Engineer: The target is General stress protein 26 from Bacteroidota: MSTKNLYNKEAIDKLKELVEDARFCMMSTILSGQTPLLARPMTVQEVDDEGTLWFFSSKDGDQEYKVNTNSDMQLFFSNTDKQEYLSIYGKATIHTDKETIEKHWSKMADGWFDGKNDPNITVIAIHPEDIKYWETKHGKWMSSALLLYSALTGDDEVNPGISGKLKI

The starting nanobody, numbered sequentially along its chain: DVQLVESGGGVVQPGGSLRLSCVASGYISGINGMGWYRQAPGKEREKVAHITSRGTTNYADSAKGRFTISRDESKNTVYLQMNSLRPEDTAAYYCRANDIELSMSYWGQGTLVTVSS

Computed backbone of the complex, before any changes:
Amino acid sequence: MSTKNLYNKEAIDKLKELVEDARFCMMSTILSGQTPLLARPMTVQEVDDEGTLWFFSSKDGDQEYKVNTNSDMQLFFSNTDKQEYLSIYGKATIHTDKETIEKHWSKMADGWFDGKNDPNITVIAIHPEDIKYWETKHGKWMSSALLLYSALTGDDEVNPGISGKLKI
Amino acid sequence: DVQLVESGGGVVQPGGSLRLSCVASGYISGINGMGWYRQAPGKEREKVAHITSRGTTNYADSAKGRFTISRDESKNTVYLQMNSLRPEDTAAYYCRANDIELSMSYWGQGTLVTVSS
Repeated sequence: MSTKNLYNKEAIDKLKELVEDARFCMMSTILSGQTPLLARPMTVQEVDDEGTLWFFSSKDGDQEYKVNTNSDMQLFFSNTDKQEYLSIYGKATIHTDKETIEKHWSKMADGWFDGKNDPNITVIAIHPEDIKYWETKHGKWMSSALLLYSALTGDDEVNPGISGKLKI
Repeated sequence: DVQLVESGGGVVQPGGSLRLSCVASGYISGINGMGWYRQAPGKEREKVAHITSRGTTNYADSAKGRFTISRDESKNTVYLQMNSLRPEDTAAYYCRANDIELSMSYWGQGTLVTVSS
């Protein structure tokens, strides 16, 4: 596994790519003394140019999974078809104002809900503080071919994977 | 793998009533919006009614005053009470469930409502 850390705009661009490919994450609030740690699936609506991850949520959601401003949050993204993974630690902010909801409202969300004015809508922003990623250099199919090549030739220089930190 | 199963459709005379039910199964996350849509032969699917997780309702103009949407949170079930039915209400009625956190919508297979003399 090769290591490649990315910084600033390149890190944000990689974050956007990996999030878009995965579509879903497991989101957990890190609470001292809570065992087991509770996690639930969520879809990222947007990764902005500052690297902030934006989610829609509901005030009437399960209170065990409640997210508050300044909550410590852990997110995991997985795309097994592309062999891409993310681990994100960050802080949450919670928004209920109409301007923030409208800023992040997408055309696909319009098809799911009766308007942006549903009083139950909240927006979760996750501000990353630590990001680790894993991906393959050559795609899943090419990586299998390179591993077969390595096994047949004994060439240990073949390394299909990259991991690193995204510093933003 | 959420499934929505509609029931309560049938044949009724004009001015009659029907109550549709939709049961969501396989739902692990909470549903934060459910509704009813309909599609008459040769027409596009159209919204009839929607209910939010807080119980706020919204109706198409064609349904206002005649139809009532309600839900039973403990059973993941939504109902559509249809009164004063008209021939133009004849359609396949589809349940839709929304999950805002997953950005997903789910559709049922539909239940047929026929309003005829």

Analyst: Every structure and outcome here is a computed view of the interface, with nothing measured in a lab.

Engineer: What does the first trial, Glu101 to His in the binder's CDR3, do?

Analyst: It ranks lower than the start. Glu101 forms a salt bridge with the target's Arg40. Histidine keeps the backbone pairing with target Thr43 and hydrogen bonds to Arg40, Ser57 and Ser58, but that probably cannot replace the charge pairing.

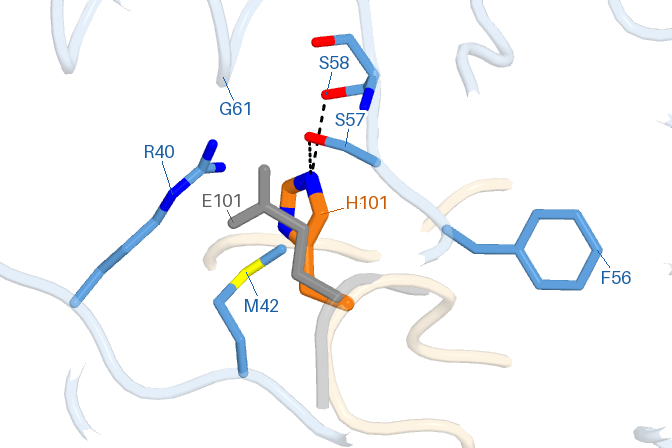
Glu101 to His near target Arg40, Ser57 and Ser58, with the old side chain gray, the new one orange and target residues blue. The close-ups each come from a single predicted structure, whose polar contacts are dashed; the text counts only contacts that most of the models share.

Engineer: What about Leu102 to Phe with Ser103 to Thr, also in CDR3?

Analyst: The pair is predicted to be severely damaging. Leu102 rests against the target's Phe24, Pro41 and Met42, while Ser103 hydrogen bonds to its Gln45. The variant has no reliable placement, so crowding is only a guess, and either substitution could be responsible.

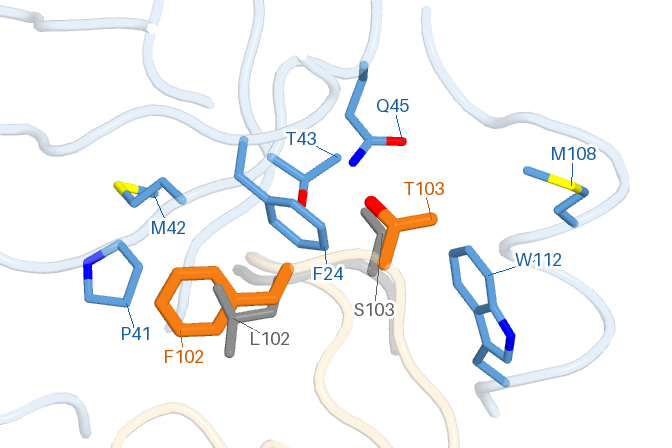
Leu102 to Phe and Ser103 to Thr, overlaid on the earlier pose near target Phe24, Pro41 and Gln45.

Engineer: And Ser53 to Asn, in CDR2?

Analyst: It is predicted to be tolerated, ranking about level. Serine's hydrogen bond to target Asn120 goes, as do binder Arg54's contacts there, and asparagine only grazes target Asp60. A new hydrogen bond from binder Thr52 to Asp60 may compensate. We keep the starting design.

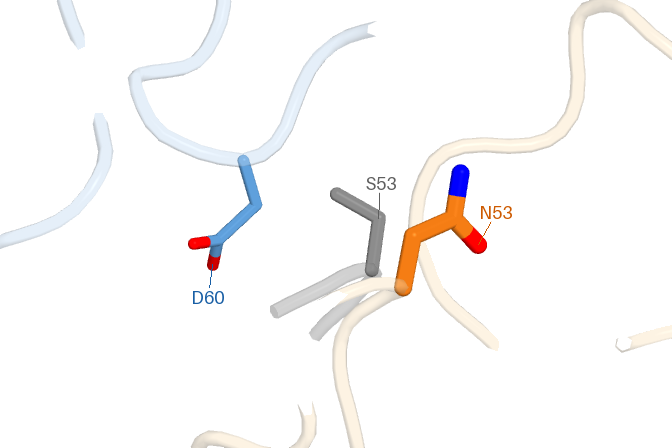
Ser53 to Asn near target Asp60, with the old binder overlaid on the new pose.

Engineer: How does Ile100 to Gly in CDR3 fare?

Analyst: It ranks far lower. Isoleucine sits against the target's Phe56, Ser57 and Ile121, and with glycine no dependable pose emerges. Removing the side chain likely takes away a hydrophobic anchor and loosens the loop.

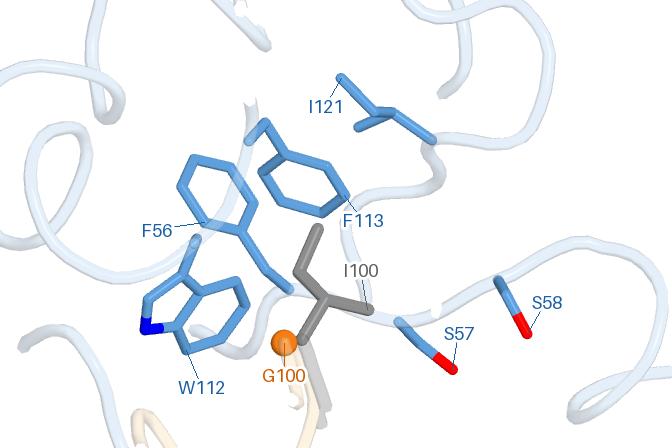
Ile100 to Gly near target Phe56, Ser57 and Ile121.

Engineer: And Arg54 to Gly, in CDR2?

Analyst: That is predicted to be advantageous, and it becomes the best design so far. Arginine has a salt bridge with target Asp60 and a hydrogen bond to Asn120, while glycine hardly reaches either. The contacts don't explain the gain, though glycine may let the loop turn more comfortably.

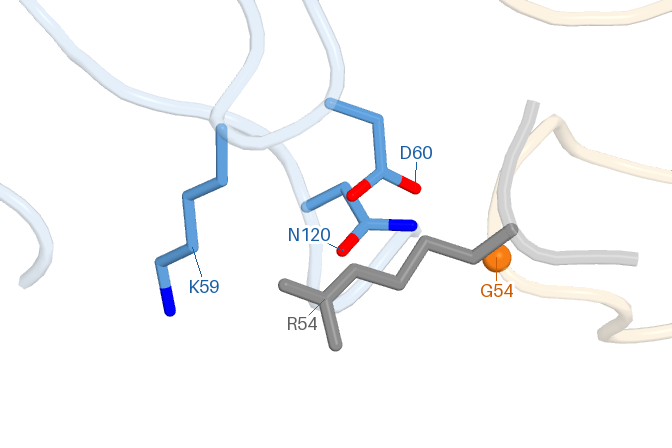
Arg54 to Gly near target Asp60 and Asn120.

Engineer: From there, what about Gly54 to Asn, Arg96 to Lys and Leu102 to Ile?

Analyst: Together they rank lower. Asn54 reaches target Pro119, but Lys96 in CDR3 loses arginine's hydrogen bond to the backbone of target Gly111. Ile102 holds target Pro41 and Thr43 while letting go of Met42. No one substitution can be singled out.

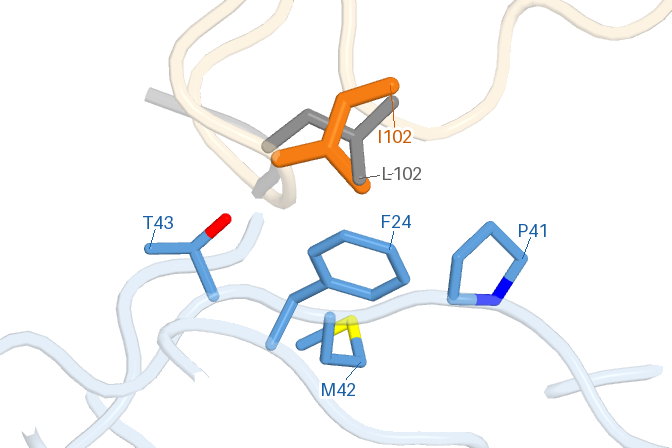
Leu102 to Ile near target Pro41, Met42 and Thr43.

Engineer: Suppose we take Ser53 to Ala with Leu102 to Thr.

Analyst: The prediction is that they are damaging. Alanine, like the serine here, only brushes the target. Threonine, smaller and more polar than leucine, loses target Met42. The binder also shifts, bringing its Lys47 against target Trp112 and breaking its Arg96 bond to Gly111, so the cause may be spread out.

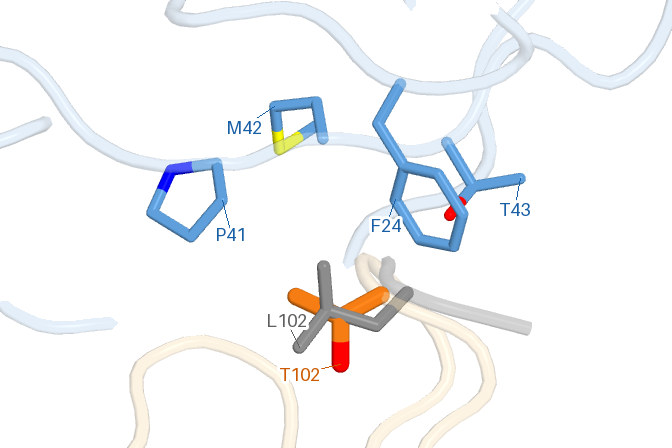
Leu102 to Thr near target Pro41, Met42 and Thr43.

Engineer: What happens with His50 to Met in CDR2, plus Arg96 to Gln and Asn98 to Ile in CDR3?

Analyst: The ranking is essentially unchanged, so none is carried forward. The binder moves, and Met50 and Gln96 lack their predecessors' hydrogen bonds to the target backbone at Phe113 and Gly111. Met50 still lies against Phe113, and Ile98 covers target Gly111 as well as Trp112. Nonpolar contact may offset the lost bonds.

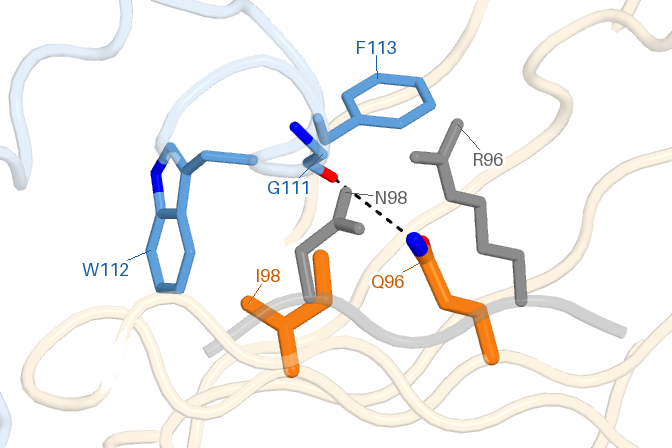
Asn98 to Ile and Arg96 to Gln near target Gly111, Trp112 and Phe113.

Engineer: How about Asn32 to Asp in CDR1, with Thr52 to Tyr in CDR2?

Analyst: This pair ranks higher and is now the best design so far. Thr52 lies against target Asp118, whereas tyrosine extends across Pro119 and Asn120 too and hydrogen bonds to Asp114. Binder framework residues Tyr37 and Lys47 gain bonds to the target's Phe113 backbone. Asp32 sits near the like-charged Asp118, so tyrosine seems the likelier contributor, but the two are not separated.

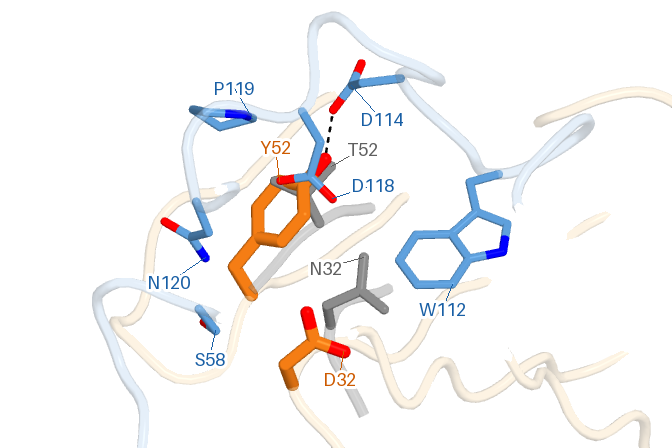
Thr52 to Tyr and Asn32 to Asp near target Asp114, Asp118, Pro119 and Asn120.

Engineer: And Asn98 to Arg on top of that?

Analyst: It is predicted to be advantageous, so we carry it forward. Arginine maintains the contact with target Trp112 and adds a salt bridge to Asp118, although binder Tyr37 loses its hydrogen bond. The positive charge may also ease the repulsion between that aspartate and binder Asp32.

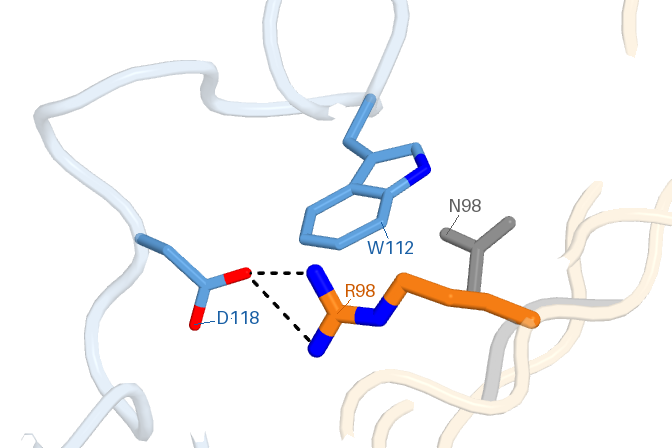
Asn98 to Arg near target Trp112 and Asp118.

Engineer: What do His50 to Tyr, Arg96 to Thr and Ser103 to Met do together?

Analyst: They rank higher, and all three join the best design so far. Tyr50 stays against target Phe113, while Thr96 gives up arginine's contacts with Gly111 and Trp112. Met103 trades serine's hydrogen bond for a broad fit against target Thr43, Gln45, Phe56, Met108 and Trp112. Filling that largely hydrophobic patch plausibly helps, though the credit belongs to the set.

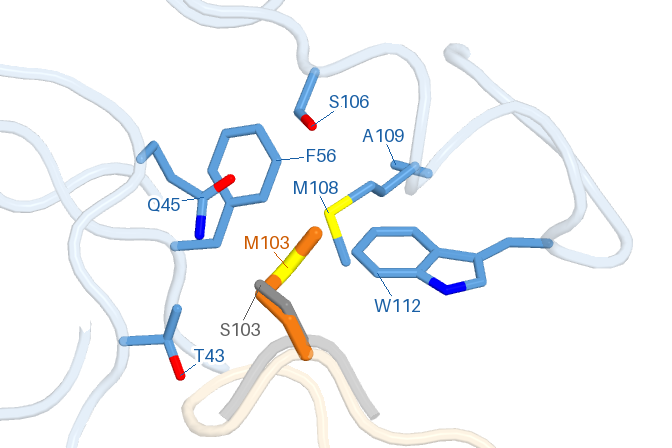
Ser103 to Met near target Thr43, Gln45, Phe56, Met108 and Trp112.

Engineer: Now Tyr27 to His in CDR1, with Tyr50 to Leu and Thr56 to Ile in CDR2?

Analyst: That combination ranks much lower. Position 27 loses only a glancing contact with target Pro41, and Leu50 and Ile56 still meet target Phe113 and Pro119, respectively. However, binder Tyr37 and Lys47 both leave Phe113. Weaker support around that ring may matter, even though Lys47 finds a salt bridge with target Asp114.

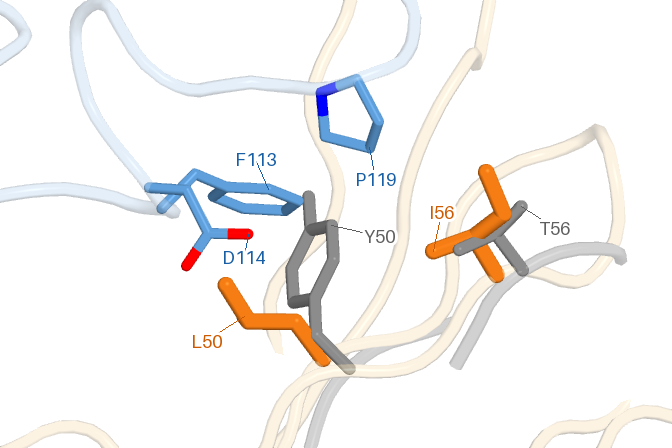
Tyr50 to Leu and Thr56 to Ile near target Phe113, Asp114 and Pro119.

Engineer: What about Arg98 to Leu alone?

Analyst: It is predicted to be damaging. Leucine preserves the contact with target Trp112 but cannot form the salt bridge to Asp118, and binder Thr56, Asn58 and Ile100 each shed a contact. With arginine ahead of both asparagine and leucine, charge appears to matter here.

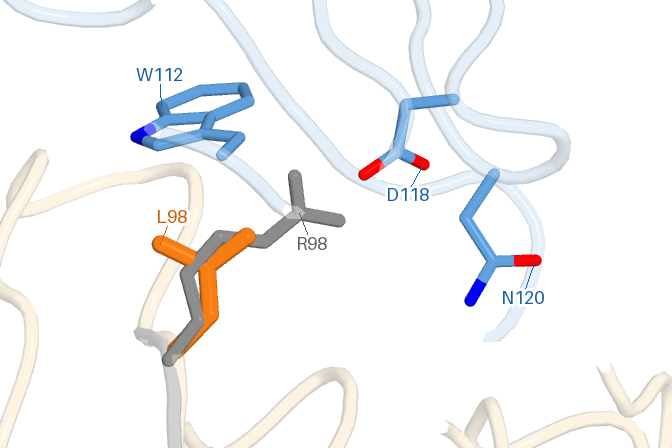
Arg98 to Leu near target Trp112 and Asp118.

Engineer: And Tyr50 to Asp with Leu102 to Pro?

Analyst: The ranking falls a long way. Pro102 touches target Phe24, Pro41, Met42 and Thr43, but proline has no backbone NH, and leucine's backbone bond to Thr43 disappears. Asp50 bonds to the target's Phe113 backbone yet puts a charge against aromatic rings. The binder shifts, and its Tyr37 loses Phe113. Either substitution could be at fault.

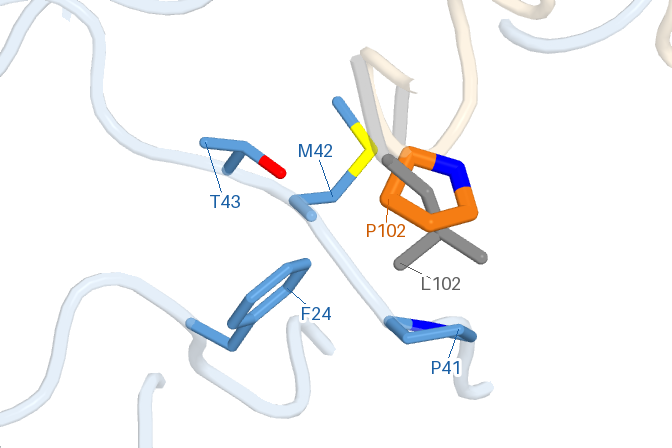
Leu102 to Pro near target Phe24, Pro41, Met42 and Thr43.

Engineer: How do Tyr27 to Asn, Asp32 to Tyr and Tyr52 to Arg fare?

Analyst: They are predicted to be heavily damaging. Arg52 makes salt bridges with target Asp114 and Asp118 but abandons Pro119 and Asn120. Tyr32 leaves target Ser58 and Asn120 for Phe113, which binder Tyr37 and Lys47 no longer touch. Asn27 has no lasting contact. The new charge pairs apparently cannot make up for the combined disruption.

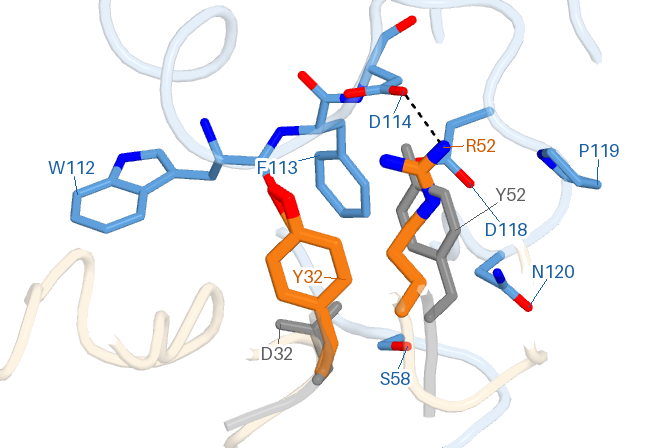
Tyr52 to Arg and Asp32 to Tyr near target Phe113, Asp114, Asp118 and Asn120.

Engineer: Which design comes out best overall?

Analyst: The one carrying Asp32, Tyr50, Tyr52, Gly54, Thr96, Arg98 and Met103. It ranks far higher than the start, and its predicted interface is confident: DVQLVESGGGVVQPGGSLRLSCVASGYISGIDGMGWYRQAPGKEREKVAYIYSGGTTNYADSAKGRFTISRDESKNTVYLQMNSLRPEDTAAYYCTARDIELMMSYWGQGTLVTVSS

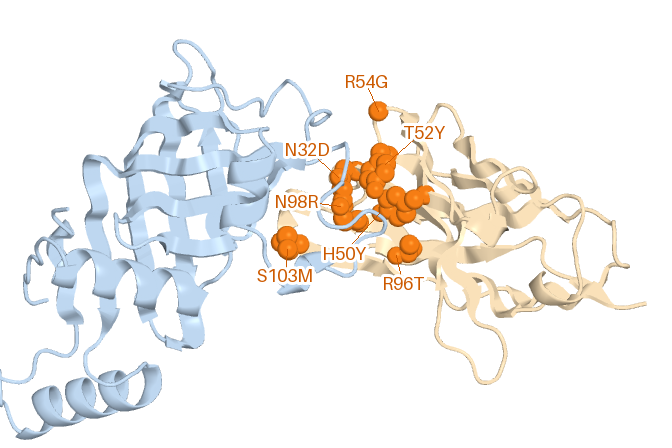
The final complex, with the target pale blue, the binder pale orange and side chains that differ from the start as orange spheres.

Engineer: So what does this target want from a binder?

Analyst: The predictions favor a CDR3 with a hydrophobic anchor at 100 against target Phe56 and Ile121, an acid at 101 facing Arg40, and a positive side chain at 98 spanning Trp112 and Asp118. Binder positions 101 and 102 should keep their backbone bonds to target Thr43. With less certainty, since these changed only in groups, they favor leucine at 102, methionine at 103, tyrosine at 52 along the target's Asp114 to Asn120 loop, and tyrosine at 50 joining binder Tyr37 and Lys47 around target Phe113. At 54, glycine is preferred to arginine.

They argue against stripping the side chain from 100, removing the charge at 98 or 101, and combinations that put proline or phenylalanine at 102 or pull the framework off Phe113. An added salt bridge is not enough if the surrounding fit is lost.